# Tuning a minibinder against GDP-mannose pyrophosphatase

The target is GDP-mannose pyrophosphatase from Azorhizobium.

Target sequence: MTKTPFQDEPARIDILDETLIYKGFRRFERYDLRLHTPGAEPVVQTREILRVGGAVGILAIDPVRDAIVLLRQFRLTAHMATGRGELIEIPAGLIEPGEDPALTARRECIEETGLDPVEVDFLFSCLVSPGAVDEMAWFYLAFVDASNLPETTGAADETEVIRPFLVPLDRAIAALDDGSSLANGYLRLALMWIALHRADVAARGEAWLARRAA

Starting binder: GREEARQRRIRNLERQARFMIEAMEKNLKRVERDGGFSPEYEYFYRKMQRTLARVLRALAEAKAQ

Here is the predicted structure of the unmutated complex.
Amino acid sequence: MTKTPFQDEPARIDILDETLIYKGFRRFERYDLRLHTPGAEPVVQTREILRVGGAVGILAIDPVRDAIVLLRQFRLTAHMATGRGELIEIPAGLIEPGEDPALTARRECIEETGLDPVEVDFLFSCLVSPGAVDEMAWFYLAFVDASNLPETTGAADETEVIRPFLVPLDRAIAALDDGSSLANGYLRLALMWIALHRADVAARGEAWLARRAA
Amino acid sequence: GREEARQRRIRNLERQARFMIEAMEKNLKRVERDGGFSPEYEYFYRKMQRTLARVLRALAEAKAQ
Repeated sequence: MTKTPFQDEPARIDILDETLIYKGFRRFERYDLRLHTPGAEPVVQTREILRVGGAVGILAIDPVRDAIVLLRQFRLTAHMATGRGELIEIPAGLIEPGEDPALTARRECIEETGLDPVEVDFLFSCLVSPGAVDEMAWFYLAFVDASNLPETTGAADETEVIRPFLVPLDRAIAALDDGSSLANGYLRLALMWIALHRADVAARGEAWLARRAA
Repeated sequence: GREEARQRRIRNLERQARFMIEAMEKNLKRVERDGGFSPEYEYFYRKMQRTLARVLRALAEAKAQ
């Protein structure tokens, strides 16, 4: 039986070649590399990757209304993959190079929902699609007062309009039982995390309310 | 009451504006450090600028009652 630690580990590689295939908003690159695996001969690989970098996702919960703030937003890739390009998403966005991910999470929440959580709590991080993209996502829990949620957060001169809305938290979690109606990965991860930690989320929400009243 | 809720909304909007101004200032410092704007830095700056404009409009509306 192979004994492997149940944790991600560093790899030994040599980068043999690196080619920029295309540079638009993002870089699409090809790497030739040699991979060293203990007990095996080195393997030469070629990988084509899209360089995305870091992003945040925000679980923005209104503990008074027992609800989560979500977004309706068009995604071309979702439309191409499923025919249903008007996704439901959590607030999310790219980390500006050099920006603290927690500050990014607060900023994106304001930008996309119009609500300022003031504080955010880190939950977990994950790679989104490591076979093809280097996107690392940091997920944050945030509590908000959604009493003045705007109808949109886009501008007329922008390419997209973002439409925030509230969903009762139990309804959002129950939607996980439908295997195909919600395709956004950040959203599914966020809802699964909340479902696994529902009592803790409730307790943190009560603490947040107590601090605001003090 | 209604006046207290209005004042609380004004304070919230003022806090948002200050935070967005600080975020935009940090973005510009990173731009200066890195030798100028790039499409990526312009993308972030324009999002922040749009957001600040929305917050300031909402603030003006709240103050006008």

Every structure and binding outcome here comes from computation, and none has been measured.

1. Next to the starting design, our first baseline, the Lys47Arg + Arg50Glu mutant is predicted to bind far worse. On the binder's second helix, Lys47 forms salt bridges with target Glu108 and Glu111, and Arg50 with target Glu158. The mutant has no reliable pose, but placing glutamate beside an acidic patch plausibly causes repulsion.

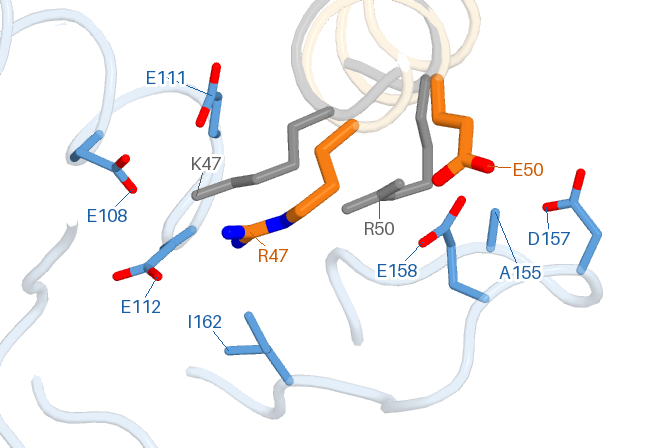
Lys47Arg + Arg50Glu laid onto the baseline pose near target Glu108, Glu111 and Glu158, with old side chains gray, new ones orange and target residues blue. The close-ups each come from a single predicted structure, whose polar contacts are dashed; the text counts only contacts that most of the models share.

2. If Asn27Lys + Arg54Gln is introduced, predicted binding drops sharply. Asn27, on the first helix, hydrogen-bonds to target Glu96, while Arg54 reaches the backbone of target Ile110 and Glu111. Glutamine may be too short for that job, though the mutant docks too uncertainly to tell.

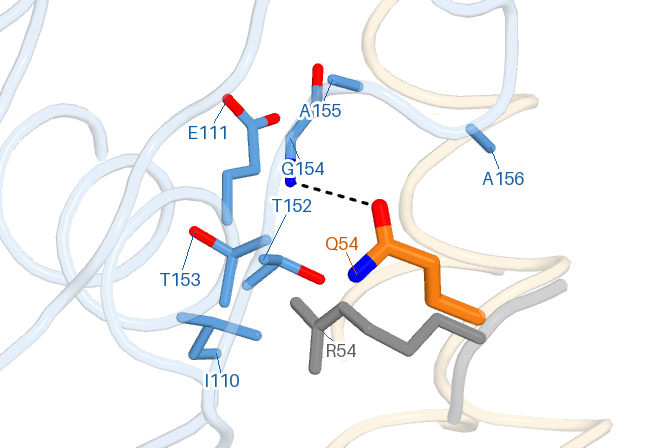
Arg54Gln near target Ile110 and Glu111.

3. Phe44Trp + Arg50Met is expected to weaken binding greatly. Phe44 rests against target Leu94, Ile95 and Glu96, where a larger ring may not fit, and methionine cannot keep Arg50's salt bridge. No dependable pose emerges, and either change could be responsible.

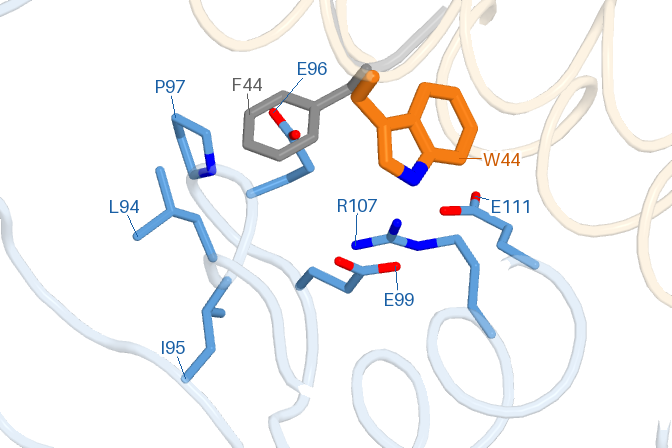
Phe44Trp beside target Leu94, Ile95 and Glu96.

4. Against the baseline, Phe44Lys + Thr51Arg is a far poorer predicted binder, with no settled placement. Thr51 normally sits against target Ile110 and Glu111. Long, charged side chains probably suit this close packing less well than a flat ring and a compact threonine.

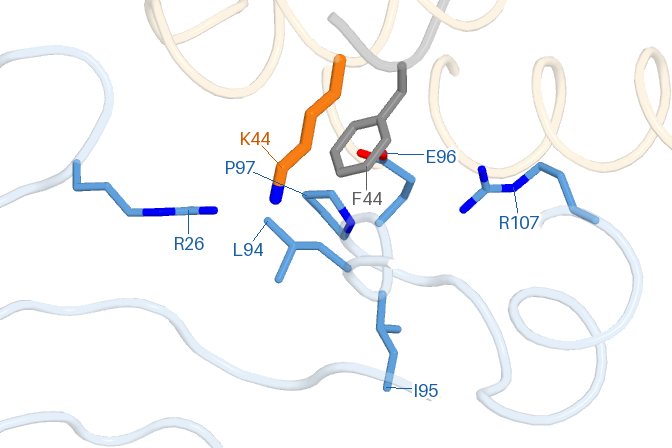
Phe44Lys near target Leu94, Glu96 and Arg107.

5. With Arg30Lys + Glu40Leu + Met48Ala, modelled binding stays about the same. Lys30 preserves the salt bridge to target Glu96 and the hydrogen bond to the Pro97 backbone. Leu40 packs against target Phe25 and Pro97, where glutamate only grazed Phe25, but Ala48 gives up methionine's contact with target Arg107. Gains and losses may cancel, and the baseline stays.

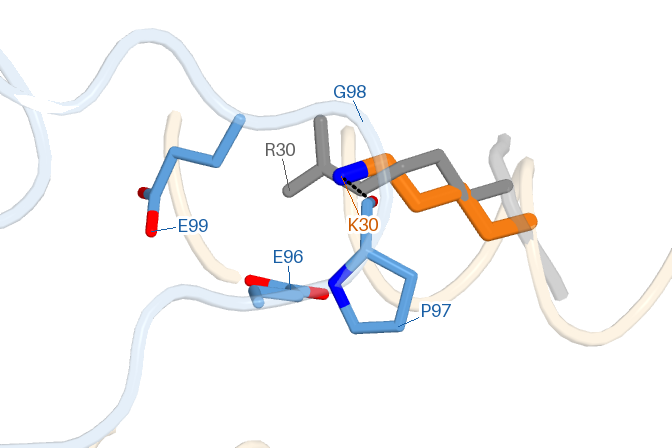
Arg30Lys beside target Glu96 and Pro97.

6. Phe44Ile + Arg54Asn is expected to weaken binding severely, leaving the pose unresolved. Isoleucine is hydrophobic but lacks the flat face that Phe44 presents to the target. Asparagine probably falls short of the backbone that Arg54 reaches.

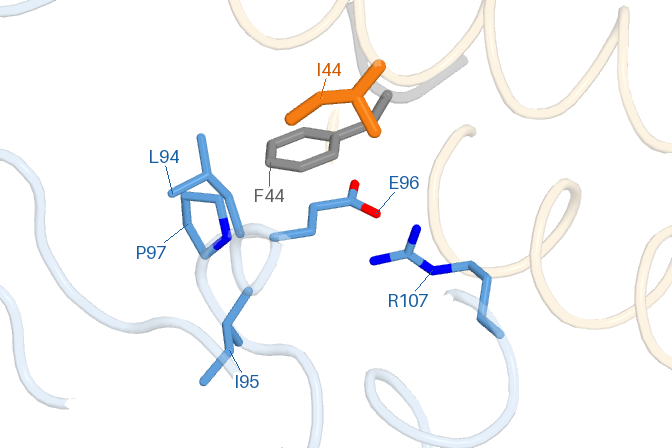
Phe44Ile laid onto the baseline pose near target Leu94, Ile95 and Glu96.

7. Compared with the baseline, Gln16Asn + Glu40Ser binds far worse in the prediction. Gln16 hydrogen-bonds to the backbone of target Gly114 and leans on Asp116, whereas Asn16, one carbon shorter, only brushes them. Position 40 makes little contact before or after, so the lost hydrogen bond is the likelier cause.

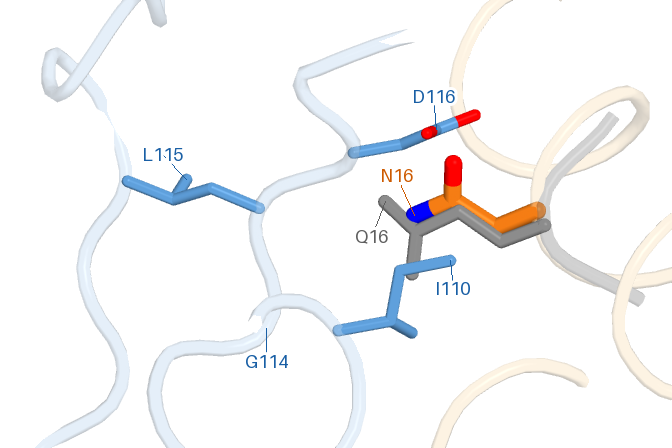
Gln16Asn near target Gly114 and Asp116.

8. If Arg9His + Arg50Trp goes in, predicted binding improves. Arg9 hardly meets target Asn148, but His9 packs against it and forms a hydrogen bond. Trp50 trades the Glu158 salt bridge for packing along the target loop from Thr153 to Ala156. Elsewhere, binder Tyr41 gains contact with target Pro97, while Arg54 loses its bond to the Glu111 backbone. Either substitution could drive the gain, and both enter the baseline.

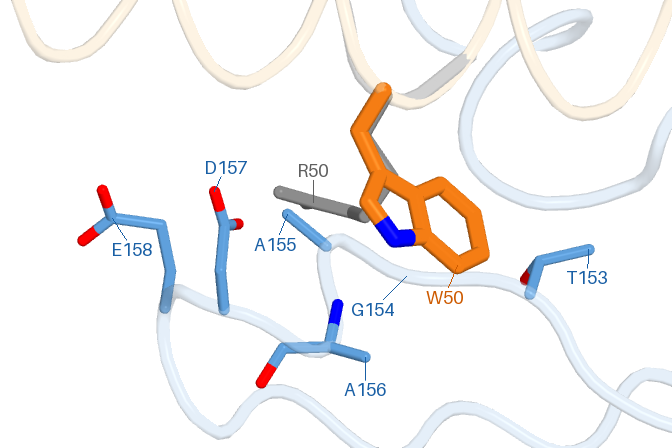
Arg50Trp beside the target loop from Thr153 to Glu158.

9. Phe19His + Tyr43Lys + Phe44Val is expected to cut binding drastically. Phe19 lies against target Arg106, Arg107 and Ile110, Tyr43 against target Phe25, and Phe44 along the stretch from Leu94 to Pro97. Swapping these rings for smaller or more polar groups probably removes too much packing, and the binder finds no convincing position.

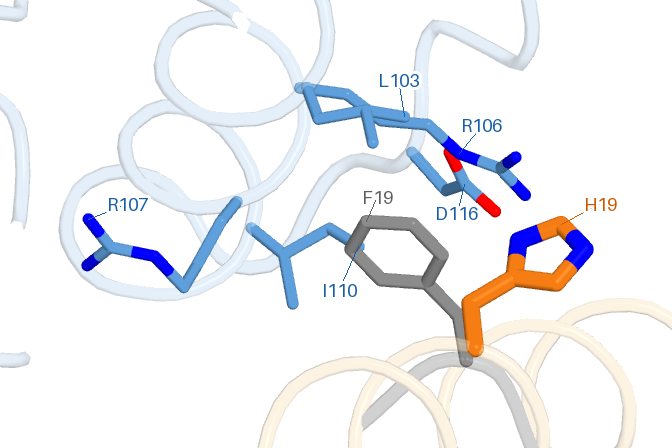
Phe19His laid onto the baseline pose near target Arg106, Arg107 and Ile110.

10. Next to the baseline, Arg15Lys + Tyr41Met is predicted to bind much more weakly. Arg15 pairs with target Asp116 and touches Val118, while Tyr41 covers target Glu96 and Pro97. Lysine keeps the charge and methionine offers nonpolar bulk, so shape may matter, but there is no trustworthy pose to check.

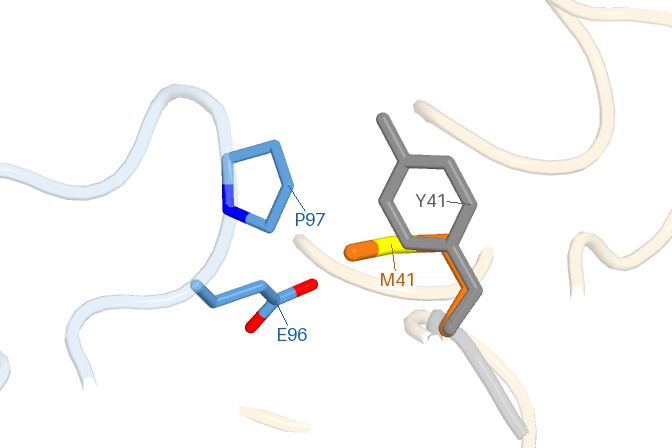
Tyr41Met laid onto the baseline pose beside target Glu96 and Pro97.

11. With Trp50His + Arg54Tyr, computed binding falls steeply and the docking becomes uncertain. Histidine offers the target's Thr153 to Ala156 loop less surface than tryptophan. A rigid tyrosine may also be unable to copy Arg54's hydrogen bond to the target's Ile110 backbone.

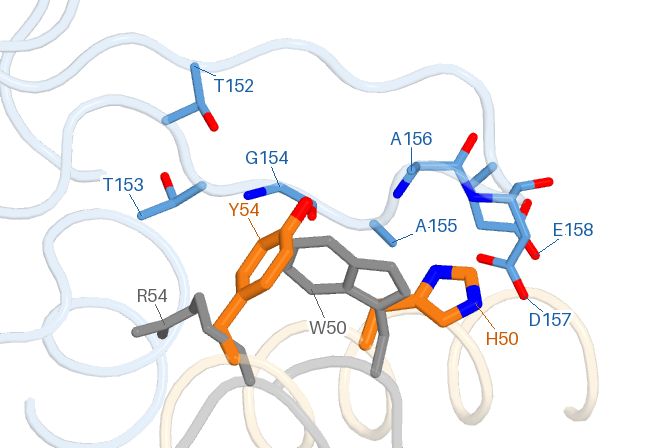
Trp50His + Arg54Tyr laid onto the baseline pose near target Thr152 to Glu158.

12. Glu25Arg + Glu40Gln + Trp50Arg is expected to improve binding. Gln40 moves from target Pro97 to Phe25, packing against it and hydrogen-bonding to its backbone. The restored Arg50 exchanges loop packing for salt bridges with target Glu158 and Glu160, and Arg54 regains the Glu111 backbone. Binder position 25 makes no lasting contact either way, though a more positive binder may suit this acidic surface. All three carry forward, their shares of the gain unknown.

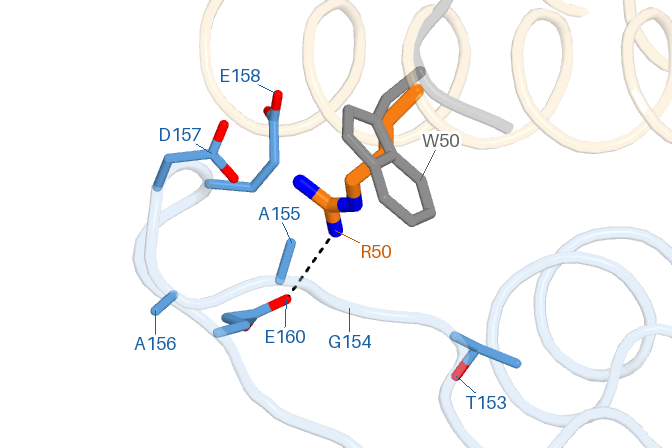
Trp50Arg near target Ala155, Glu158 and Glu160.

13. Measured against the baseline's prediction, Arg33Glu + Lys47Arg binds about equally well. Position 33 loses only a glancing touch on target Pro97. Arg47 keeps the salt bridges to target Glu108 and Glu111 and adds Glu112 and Glu160, but also comes near the like-charged Arg107. Its tolerance here points to Arg50Glu as the problem in the first mutant. The baseline is unchanged.

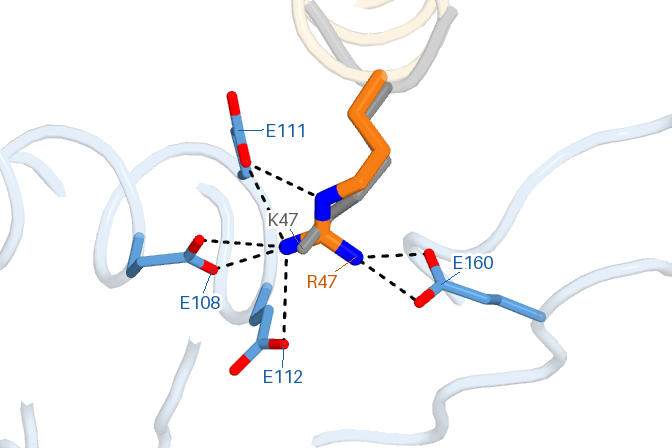
Lys47Arg among target Glu108, Glu111, Glu112 and Glu160.

14. If His9Trp + Asn12Ser is introduced, predicted binding strengthens. His9 by now only rests on target Asn148, and the larger Trp9 extends that packing to Leu115. Ser12, like Asn12, merely skims target Asp116. Tryptophan is the likelier contributor, although it is not tested alone, and both join the baseline.

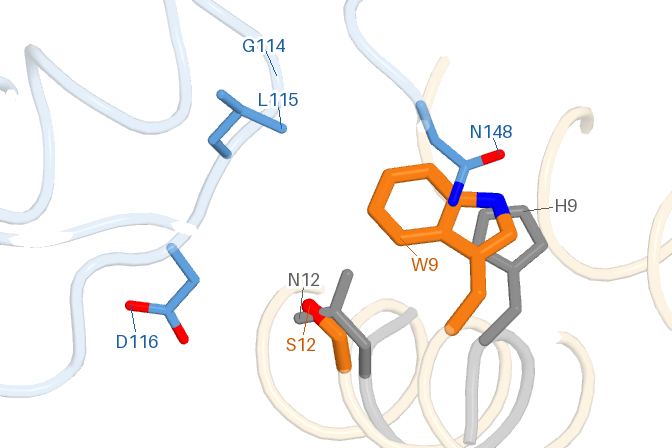
His9Trp + Asn12Ser near target Leu115, Asp116 and Asn148.

15. Phe19Asp + Gln40His is expected to weaken binding heavily, with no credible pose. Aspartate might seem a match for target Arg106 and Arg107, but it cannot replace Phe19's packing against them, Leu103 and Ile110. Histidine may also miss Gln40's hydrogen bond to the target's Phe25 backbone.

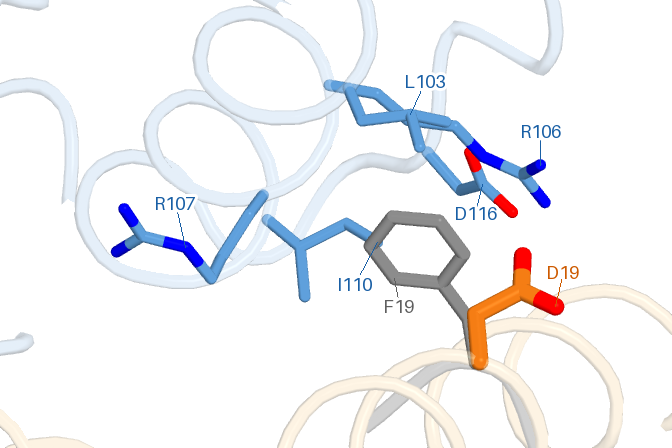
Phe19Asp laid onto the baseline pose near target Leu103, Arg106, Arg107 and Ile110.

The best design is mutant 14, which carries Arg9Trp + Asn12Ser + Glu25Arg + Glu40Gln relative to the start. It is predicted to bind far better than the starting design, with a confidently modelled interface.

Final binder: GREEARQRWIRSLERQARFMIEAMRKNLKRVERDGGFSPQYEYFYRKMQRTLARVLRALAEAKAQ

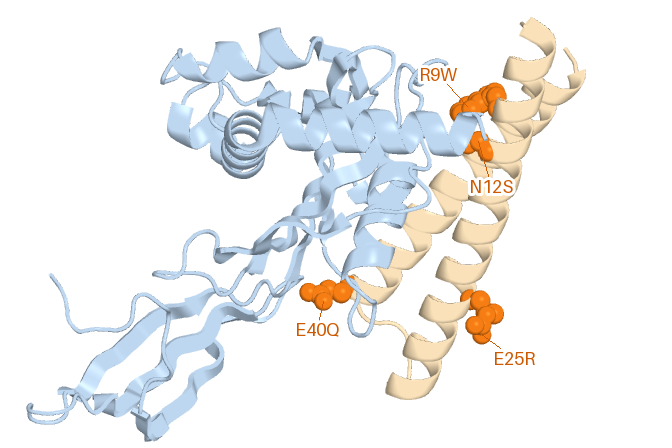
The final complex, with the target pale blue, the binder pale orange and side chains that differ from the start as orange spheres.

So what does this target want? Since substitutions always come in groups, these preferences are inferences. The predictions favor aromatic packing from the binder: Phe19 on the target helix around Ile110, Phe44 by Leu94 and Glu96, Trp9 by Leu115 and Asn148, and Tyr41 and Tyr43 on Pro97 and Phe25. They also favor long polar side chains that reach the target's backbone, with Gln16 at Gly114, Gln40 at Phe25 and Arg54 at Ile110.

Positive charge suits the acidic patches. Binder Arg15 pairs with target Asp116, and either lysine or arginine serves at position 30, facing Glu96, and at 47, facing Glu108 and Glu111. Position 50 accommodates arginine or tryptophan, both able to lie against target Ala155, although Arg50's salt bridges do not persist in the final model.

The predictions argue against acid at position 50, shorter side chains at 16 and 54, and replacing Phe19 or Phe44. Every mutant that alters either phenylalanine or Arg54 is predicted to bind far worse.